The nanobody covered a surface of its target, a DUF4440 domain-containing protein from a Rhodospirillaceae bacterium, where strands and loops met the edge of a helix. Prolines and other nonpolar side chains lay there beside an asparagine and a glutamate. All structures and binding effects described here were predicted by a model, not measured.

Target sequence: MSERDAVLFCNDAFYAAFAGRDVDAMESLWAKVDDVSVIHPGWEPLFGRDAVIESWVGILSNENSPAIECRAARAVVRGESATVVCFEEIEGNFLVATNLFVKQDGAWRMTHHQAAPTSGRPSPEDQDQPPSIN

Starting nanobody: QVQLQESGGGLVQAGGSLRLSCAASGSTSNVIWRTWYRQAPGKQREWVATMLFDGATNYASSVEGRFTLSRDNAKNTVYLQMNSLKPEDTAVYYCNLFGFMAQYWGQGTQVTVSS

Predicted starting complex, target first:
């Protein structure tokens, strides 16, 4: 498995944890360092692992949080860092997300998530691709 | 909390026009987008058109060129102008207001297009 494939697999696991409302899986995906951050749509930035994980606990335990499907994920690997940019589909509408990863003890772990509204959409070709492989 | 009221539905002949309104009461400061969906009997709910908070619009391919979104910020209202209506546009139209951790739905307004 290439490093790019490994990063995309971790990105898929993040969206699977979201879809399953799986707090334990979400916590395990995030790097075990304090230099992590998140910007949820409409929120101020949150810094530090405790704040980031607390935000996910709140979001994943809220039955009103949206169902999100990742579309058209593209990964770039630069040594032991990686960036994934993707669309997040919510019943016909889209956010665009940036997900950052570092390699920690041989595994890719998330260090940043940011999602924002967009009027853009994935191309028809990209919309039919499974999110795990580019 | 936010309440949404759709209006403007009705019976119209093919080729005709209707304008739907979605008026919001309550605070909408955290709203990311406002969306029209439609649902015909026995079918899945279908995305129609969306206006983002900054006024940008997107349309489903089945309605693009025929339907136009607009807004009146003073009335906290989004409008869907529906022109060149077809029998296939017959459905209950729902307004949805999305704020990430909260969604609000109107009760729906019936649009019936006769041939």
């Amino acid at each position: 498995m290439s490093e790019r494939d490994a990063v995309l697999f971790c990105n898929d696991a993040f969206y699977a944890a979201f879809a399953g409302r799986d707090v334990d899986a979400m916590e395990s995906l995030w790097a075990k360092v304090d230099d992590v951050s998140v910007i949820h749509p409409g929120w101020e930035p949150l810094f530090g692992r405790d704040a980031v994980i607390e935000s996910w606990v709140g979001i994943l335990s809220n039955e009103n949080s949206p169902a999100i499907e990742c579309r058209a994920a593209r990964a770039v690997v630069r040594g032991e860092s990686a960036t994934v940019v993707c669309f997040e589909e919510i019943e016909g509408n889209f956010l665009v997300a940036t997900n950052l990863f570092v390699k920690q003890d041989g595994a890719w772990r998330m260090t940043h998530h940011q999602a924002a509204p967009t009027s853009g959409r994935p191309s028809p070709e990209d919309q039919d691709q499974p999110p795990s492989i580019n | 909390q936010v309440q949404l009221q759709e209006s403007g539905g009705g019976l119209v002949q093919a080729g005709g026009s209707l304008r739907l309104s979605c008026a919001a009461s309550g605070s909408t400061s955290n709203v990311i987008w406002r969306t029209w969906y439609r649902q015909a009997p026995g079918k899945q709910r279908e995305w129609v058109a969306t206006m983002l908070f900054d006024g940008a619009t997107n349309y489903a391919s089945s309605v693009e060129g025929r339907f136009t979104l607009s807004r009146d910020n003073a009335k906290n209202t989004v409008y869907l102008q529906m022109n060149s209506l077809k029998p296939e546009d017959t459905a209950v139209y729902y307004c949805n207001l999305f704020g990430f951790m909260a969604q609000y739905w109107g009760q729906g307004t019936q649009v019936t297009v006769s041939s």

Residues are numbered sequentially along each chain, without an antibody numbering scheme. At the outset, the binder's W33 lay across the target's I90, N93, F94, L95 and P117, while its framework reached E91. CDR2 followed target residues P117 to S119, and CDR3 sat around P41, I59 and P66. Each step was built on, and compared with, the best design so far, called the current lead.

## Step 1: CDR1, CDR2 and CDR3

The run began with I32Y+T35I+L52Y+F98Y. I32 had touched the target's P117, T35 had hydrogen-bonded to N93, L52 had rested on T118 and S119, and F98 on P66 and I90. Predicted affinity fell sharply, and the starting design stayed the lead. The model could not place this variant with confidence. Added bulk or the missing threonine hydroxyl may have been responsible, but no single replacement could be blamed.

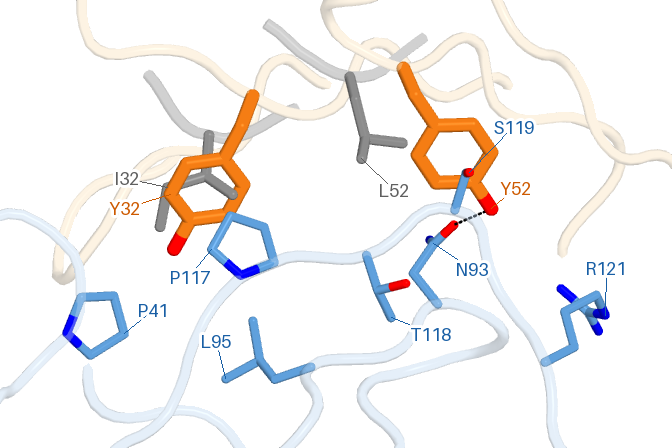
L52Y and I32Y near target residues P41, P117, T118 and S119, with old side chains gray, new ones orange and the target's residues blue. Dashes in these pictures mark polar contacts in a single prediction; the discussion ignores those that don't recur across predictions.

## Step 2: Position 32

I32V trimmed one carbon from the isoleucine that touched the target's P117. The predicted effect was strongly positive, and this design became the current lead. Valine kept P117 and added P41. CDR3 contacts shifted too: the binder's F98 gained L95, M101 gained F18, and F100 exchanged H40 and P41 for W43, while in CDR2 L52 lost T118. The smaller side chain probably fitted better between the prolines, letting its neighbors settle against nonpolar surface.

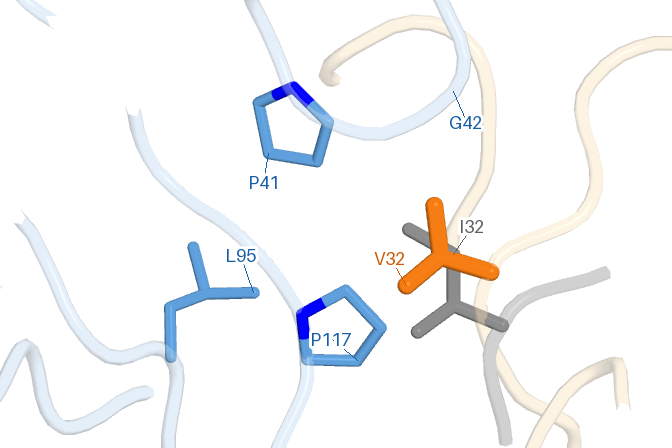
I32V with target residues P41, G42, L95 and P117.

## Step 3: CDR2 and CDR3

Next came L52I+A56T+G99Q+Q103L. L52 had touched the target's S119, and A56 and G99 had no steady partners. Q103 had lain on P66 and made a main-chain hydrogen bond with N64. By the model, this design was more likely to bind, and all four replacements were carried into the current lead.

I52 spanned the target's P117, T118 and S119, and L103 added I90 while keeping the glutamine's contacts. T56 only grazed S119, Q99 found no steady partner, and the binder's N30 gained a hydrogen bond to the backbone of G42. Broader nonpolar packing at 52 and 103 was a plausible cause, though neither replacement was tested alone.

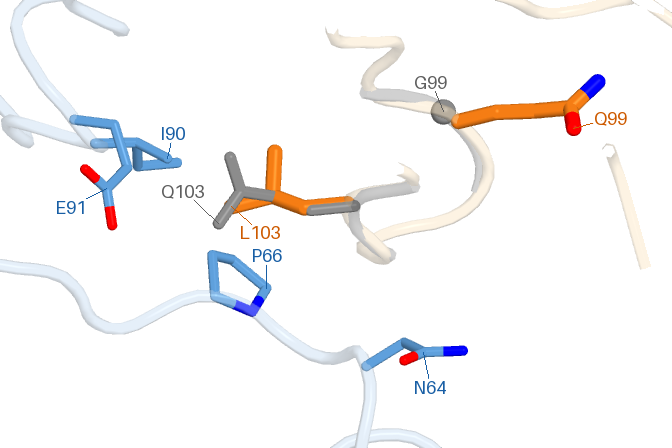
Q103L and G99Q with target residues N64, P66, I90 and E91.

## Step 4: CDR1 and CDR3

In V32Q+F98M+F100W+L103H, the outgoing V32 had touched the target's P41 and P117, and F98 had covered P41, P66, I90 and L95. F100 had rested on W43, and L103 on P66 and I90, with its backbone bonded to N64. Predicted affinity fell, so the current lead stood. Q32 and W100 kept the same partners, but M98 lost P41 and merely brushed the rest, and H103 lost I90. Thinner coverage of this nonpolar patch may have outweighed a new hydrogen bond from the binder's Y37 to N93.

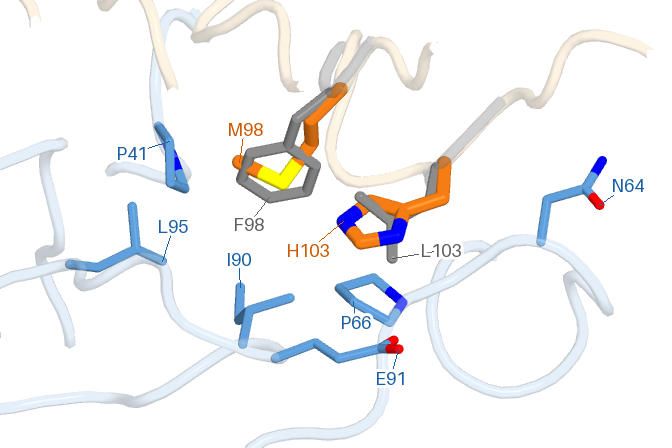
L103H and F98M with target residues P41, N64, P66, I90 and L95.

## Step 5: Position 100

F100Y added a hydroxyl to the ring lying against the target's W43. The predicted effect was neutral, and phenylalanine was retained. Tyrosine met the same tryptophan, and its hydroxyl apparently offered nothing further.

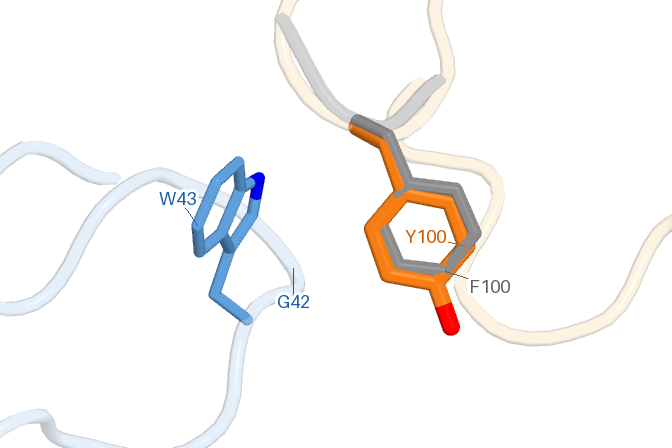
F100Y beside target residues G42 and W43.

## Step 6: Position 53

F53Y made the same substitution in CDR2, where the ring had touched the target's P117. Predicted affinity held level, leaving the current lead unchanged. Y53 still lay on the proline, suggesting room for a hydroxyl but no use for one.

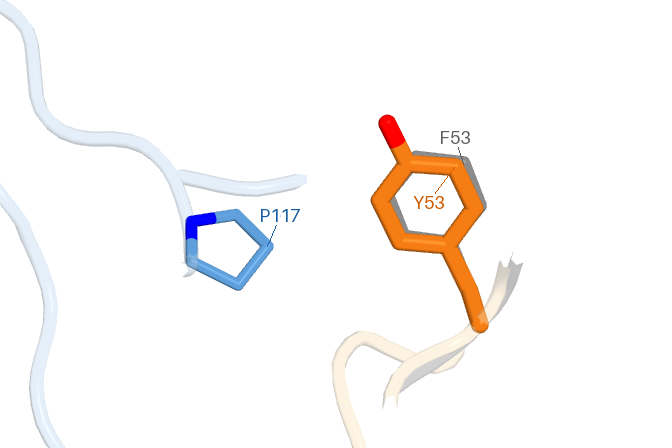
F53Y beside the target's P117.

## Step 7: Along CDR3

F98S+A102P+L103M+Y104R altered much of the loop. F98 and L103 had shared the target's P66 and I90, while A102, the backbone of L103 and, marginally, Y104 had met N64. The variant was much less likely to bind, by the model, and was dropped. No reliable bound arrangement emerged. Serine removed a large nonpolar surface and proline may have distorted the loop, but their effects could not be separated.

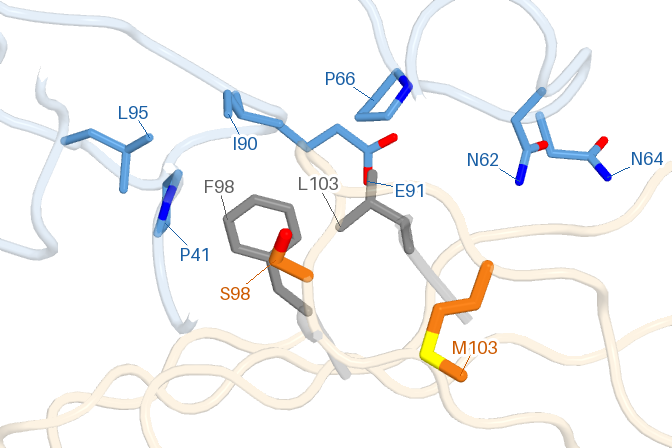
F98S and L103M with target residues P41, N64, P66, I90 and L95.

## Step 8: Position 53

F53G removed the whole side chain that rested on the target's P117. Predicted affinity was about the same, and the current lead kept F53. Glycine made no steady contact, the binder's N30 lost its bond to G42, and I52 lost S119. These contacts seemed to contribute little, perhaps because V32, W33 and I52 still covered P117.

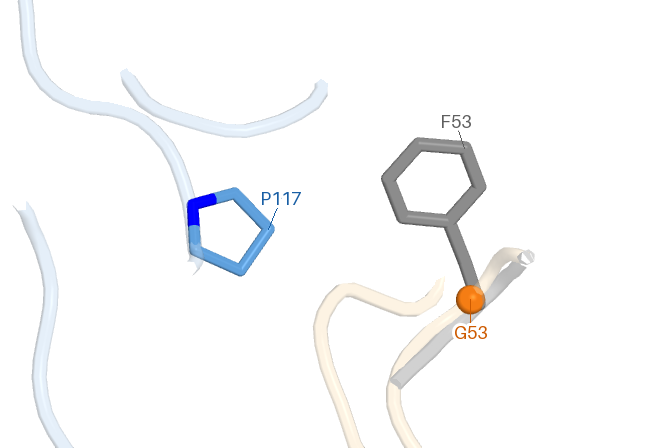
F53G beside the target's P117.

## Step 9: CDR1, CDR2 and CDR3

This step tried N30S+T56A+F98W+F100V. N30 had bonded to the target's G42, T56 had grazed S119, F98 had covered P41, P66, I90 and L95, and F100 had touched W43. The predicted effect was strongly negative, and nothing was kept. S30 only brushed G42 and A56 lost contact, yet W98 and V100 retained their predecessors' partners. The contacts did not explain so large a drop, especially as the G42 bond had already appeared dispensable.

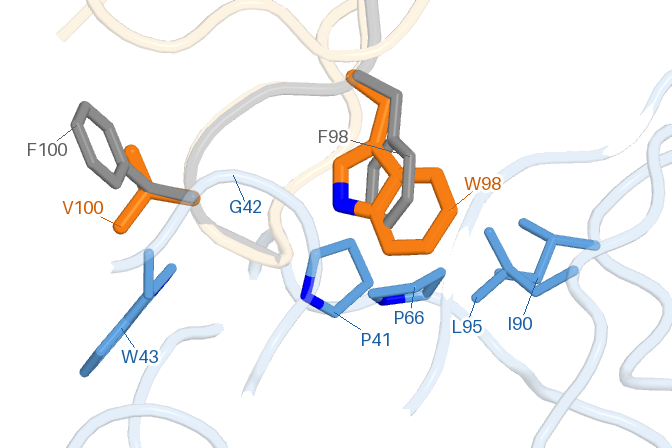
F98W and F100V with target residues P41, W43, P66, I90 and L95.

## Step 10: CDR1 and CDR3

V32Q+W33T+M101F+Y104T replaced the valine between the target's P41 and P117, and the tryptophan stretching from I90 to P117. M101 had touched F18, H40, P41, I59 and P66, and Y104 had skimmed N64. Predicted affinity fell steeply, and the current lead remained.

T33 reached only the target's P117, giving up I90, N93, F94 and L95. Q32 added G42, F101 traded H40 for I68, T104 had no steady partner, and the binder's F100 left W43. Losing the tryptophan's broad face was a likely cause, although it was not isolated.

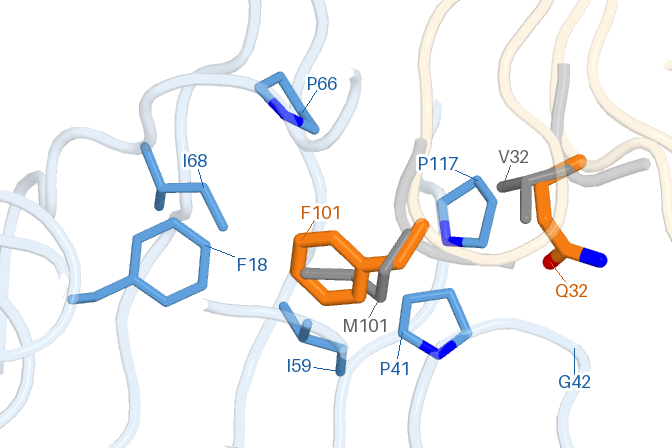
M101F and V32Q with target residues F18, P41, I59, P66, I68 and P117.

## Step 11: Position 102

A102Y put a large ring in place of an alanine that touched the target's N64. By the model, the variant was about as likely to bind, so alanine stayed. Tyrosine extended to I59, N62 and S65, but the binder's F98 lost P41. The gain may have been offset by that loss, or been worth little on a largely polar loop.

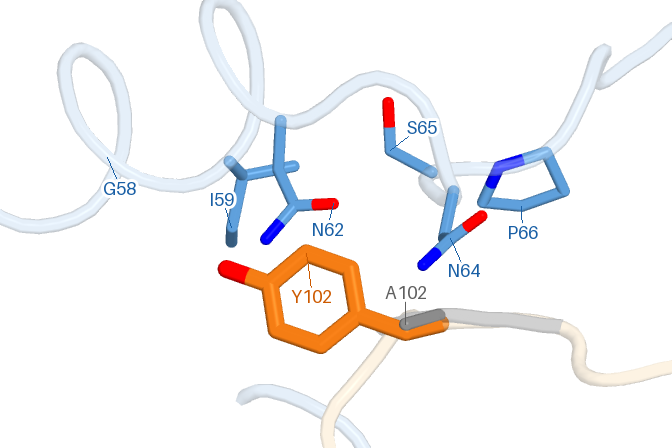
A102Y with target residues I59, N62, N64 and S65.

## Step 12: Position 98

F98P replaced only the phenylalanine covering the target's P41, P66, I90 and L95. The predicted effect was heavily negative, and the replacement was discarded. The model no longer settled on a convincing complex. Proline both removes the aromatic ring and constrains the backbone, so lost packing, a reshaped CDR3 or both could have been the cause.

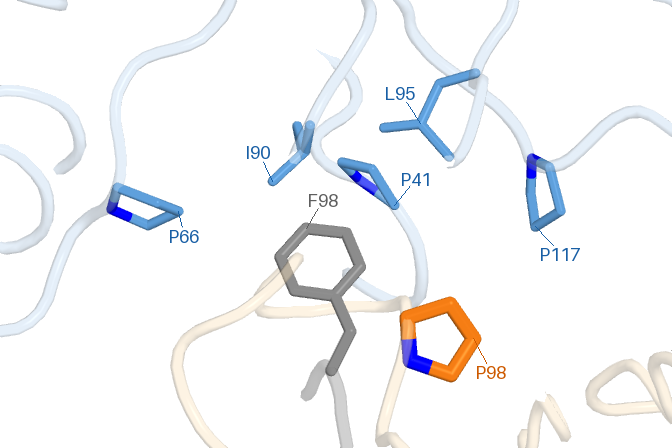
F98P with target residues P41, P66, I90 and L95.

## Step 13: CDR1, CDR2 and CDR3

In T35I+I52T+F98I+F100Y, T35 had bonded to the target's N93, I52 had spanned P117 to S119, F98 had covered its nonpolar patch, and F100 had met W43. Predicted affinity fell far below that of the current lead, which was retained.

I35 could not make the side-chain hydrogen bond, T52 kept only the target's P117, and I98 only I90. The binder's M101 also lost F18, and L103 lost I90. Y100 still met W43 and had been neutral alone, which pointed toward the other replacements.

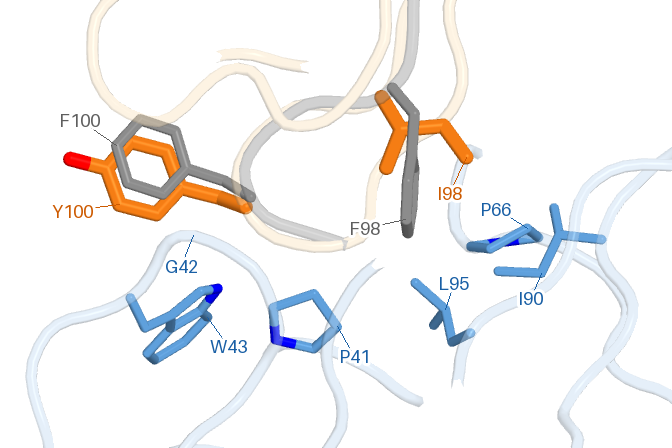
F98I and F100Y with target residues P41, W43, P66, I90 and L95.

## Step 14: Position 103

L103R introduced a charge where leucine had touched the target's P66 and I90 and bonded through its backbone to N64. The predicted effect was neutral, and leucine stayed. Arginine preserved those contacts, presumably packing through its long carbon chain, and added a salt bridge to E91. The cost of stripping water from the charges may have cancelled the benefit.

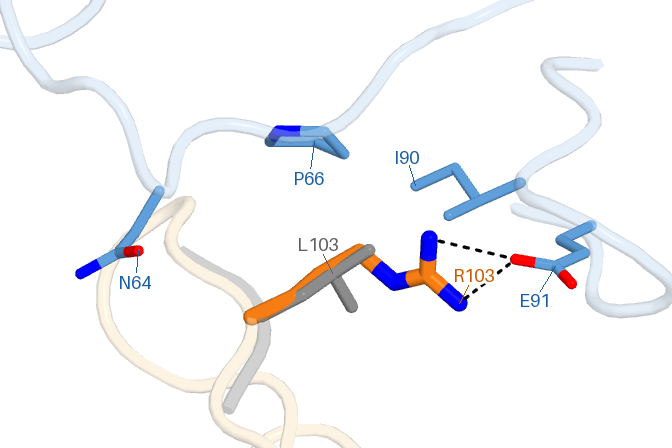
L103R with target residues N64, P66, I90 and E91.

## Step 15: Position 104

Y104F took the hydroxyl from a residue at the fringe of the target's N64. Predicted affinity was essentially unchanged, as was the current lead. Phenylalanine made the same glancing contact, so the hydroxyl probably mattered little.

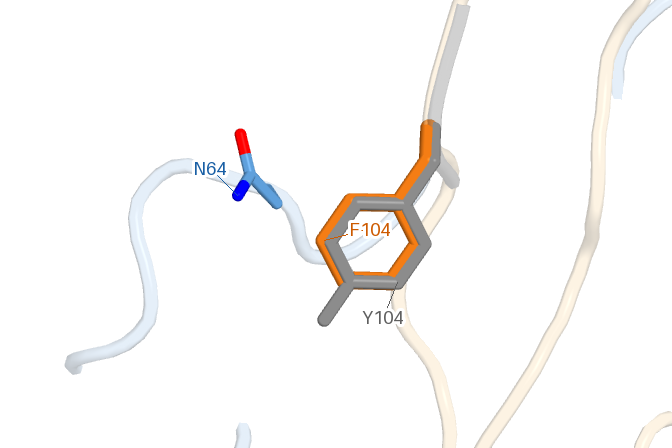
Y104F beside the target's N64.

## Step 16: Position 58

N58E replaced an asparagine that lay on the target's S119 and hydrogen-bonded to its backbone. The model found the variant neither more nor less likely to bind, and N58 was kept. Glutamate stayed against S119 but exchanged the hydrogen bond for a salt bridge with R121, apparently an even trade.

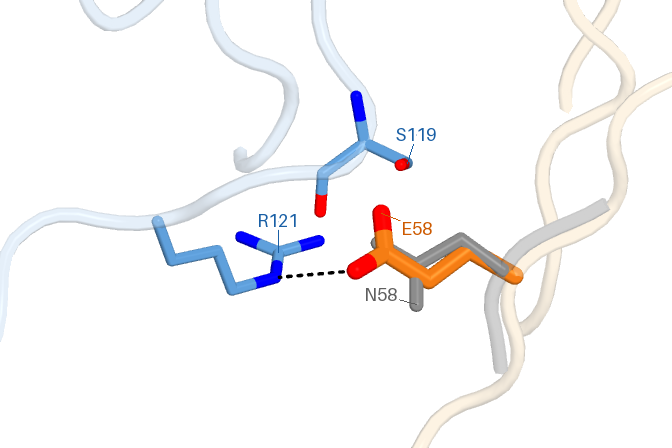
N58E with target residues S119 and R121.

## The resulting design

The best design was the one from step 3, carrying I32V+L52I+A56T+G99Q+Q103L. Its interface was modelled with confidence, and its predicted affinity was far above that of the start.

Final nanobody: QVQLQESGGGLVQAGGSLRLSCAASGSTSNVVWRTWYRQAPGKQREWVATMIFDGTTNYASSVEGRFTLSRDNAKNTVYLQMNSLKPEDTAVYYCNLFQFMALYWGQGTQVTVSS

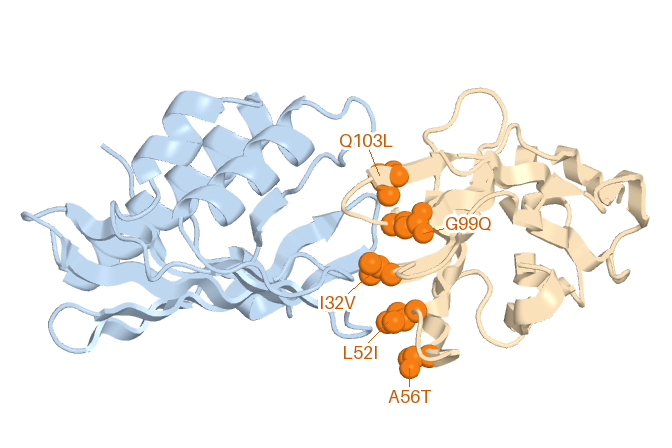
The whole final complex, with the target pale blue, the binder pale orange and side chains that differ from the start as orange spheres.

## What the target wanted

The predictions favored well-fitted nonpolar packing. The clearest gain came from a compact valine at binder position 32, between the target's P41 and P117. The preferred design also had W33 across I90, F94 and L95, F98 over P41, P66, I90 and L95, and M101 reaching F18 and I59. Isoleucine suited position 52, while 103 accepted leucine or arginine against P66 and I90. Around this packing, the binder's T35, W47 and T50 hydrogen-bonded to N93, and Y37 and R45 held E91, although none of these polar contacts was tested alone.

Binder positions 53, 58, 102 and 104 tolerated the single replacements tried, and 100 accepted either phenylalanine or tyrosine. New salt bridges and wider loop contacts brought no predicted gain. Above all, the predictions argued against disturbing F98: every design that replaced it fared worse, though only proline was tried in isolation. With less certainty, they also disfavored shrinking W33 or removing the hydroxyl of T35.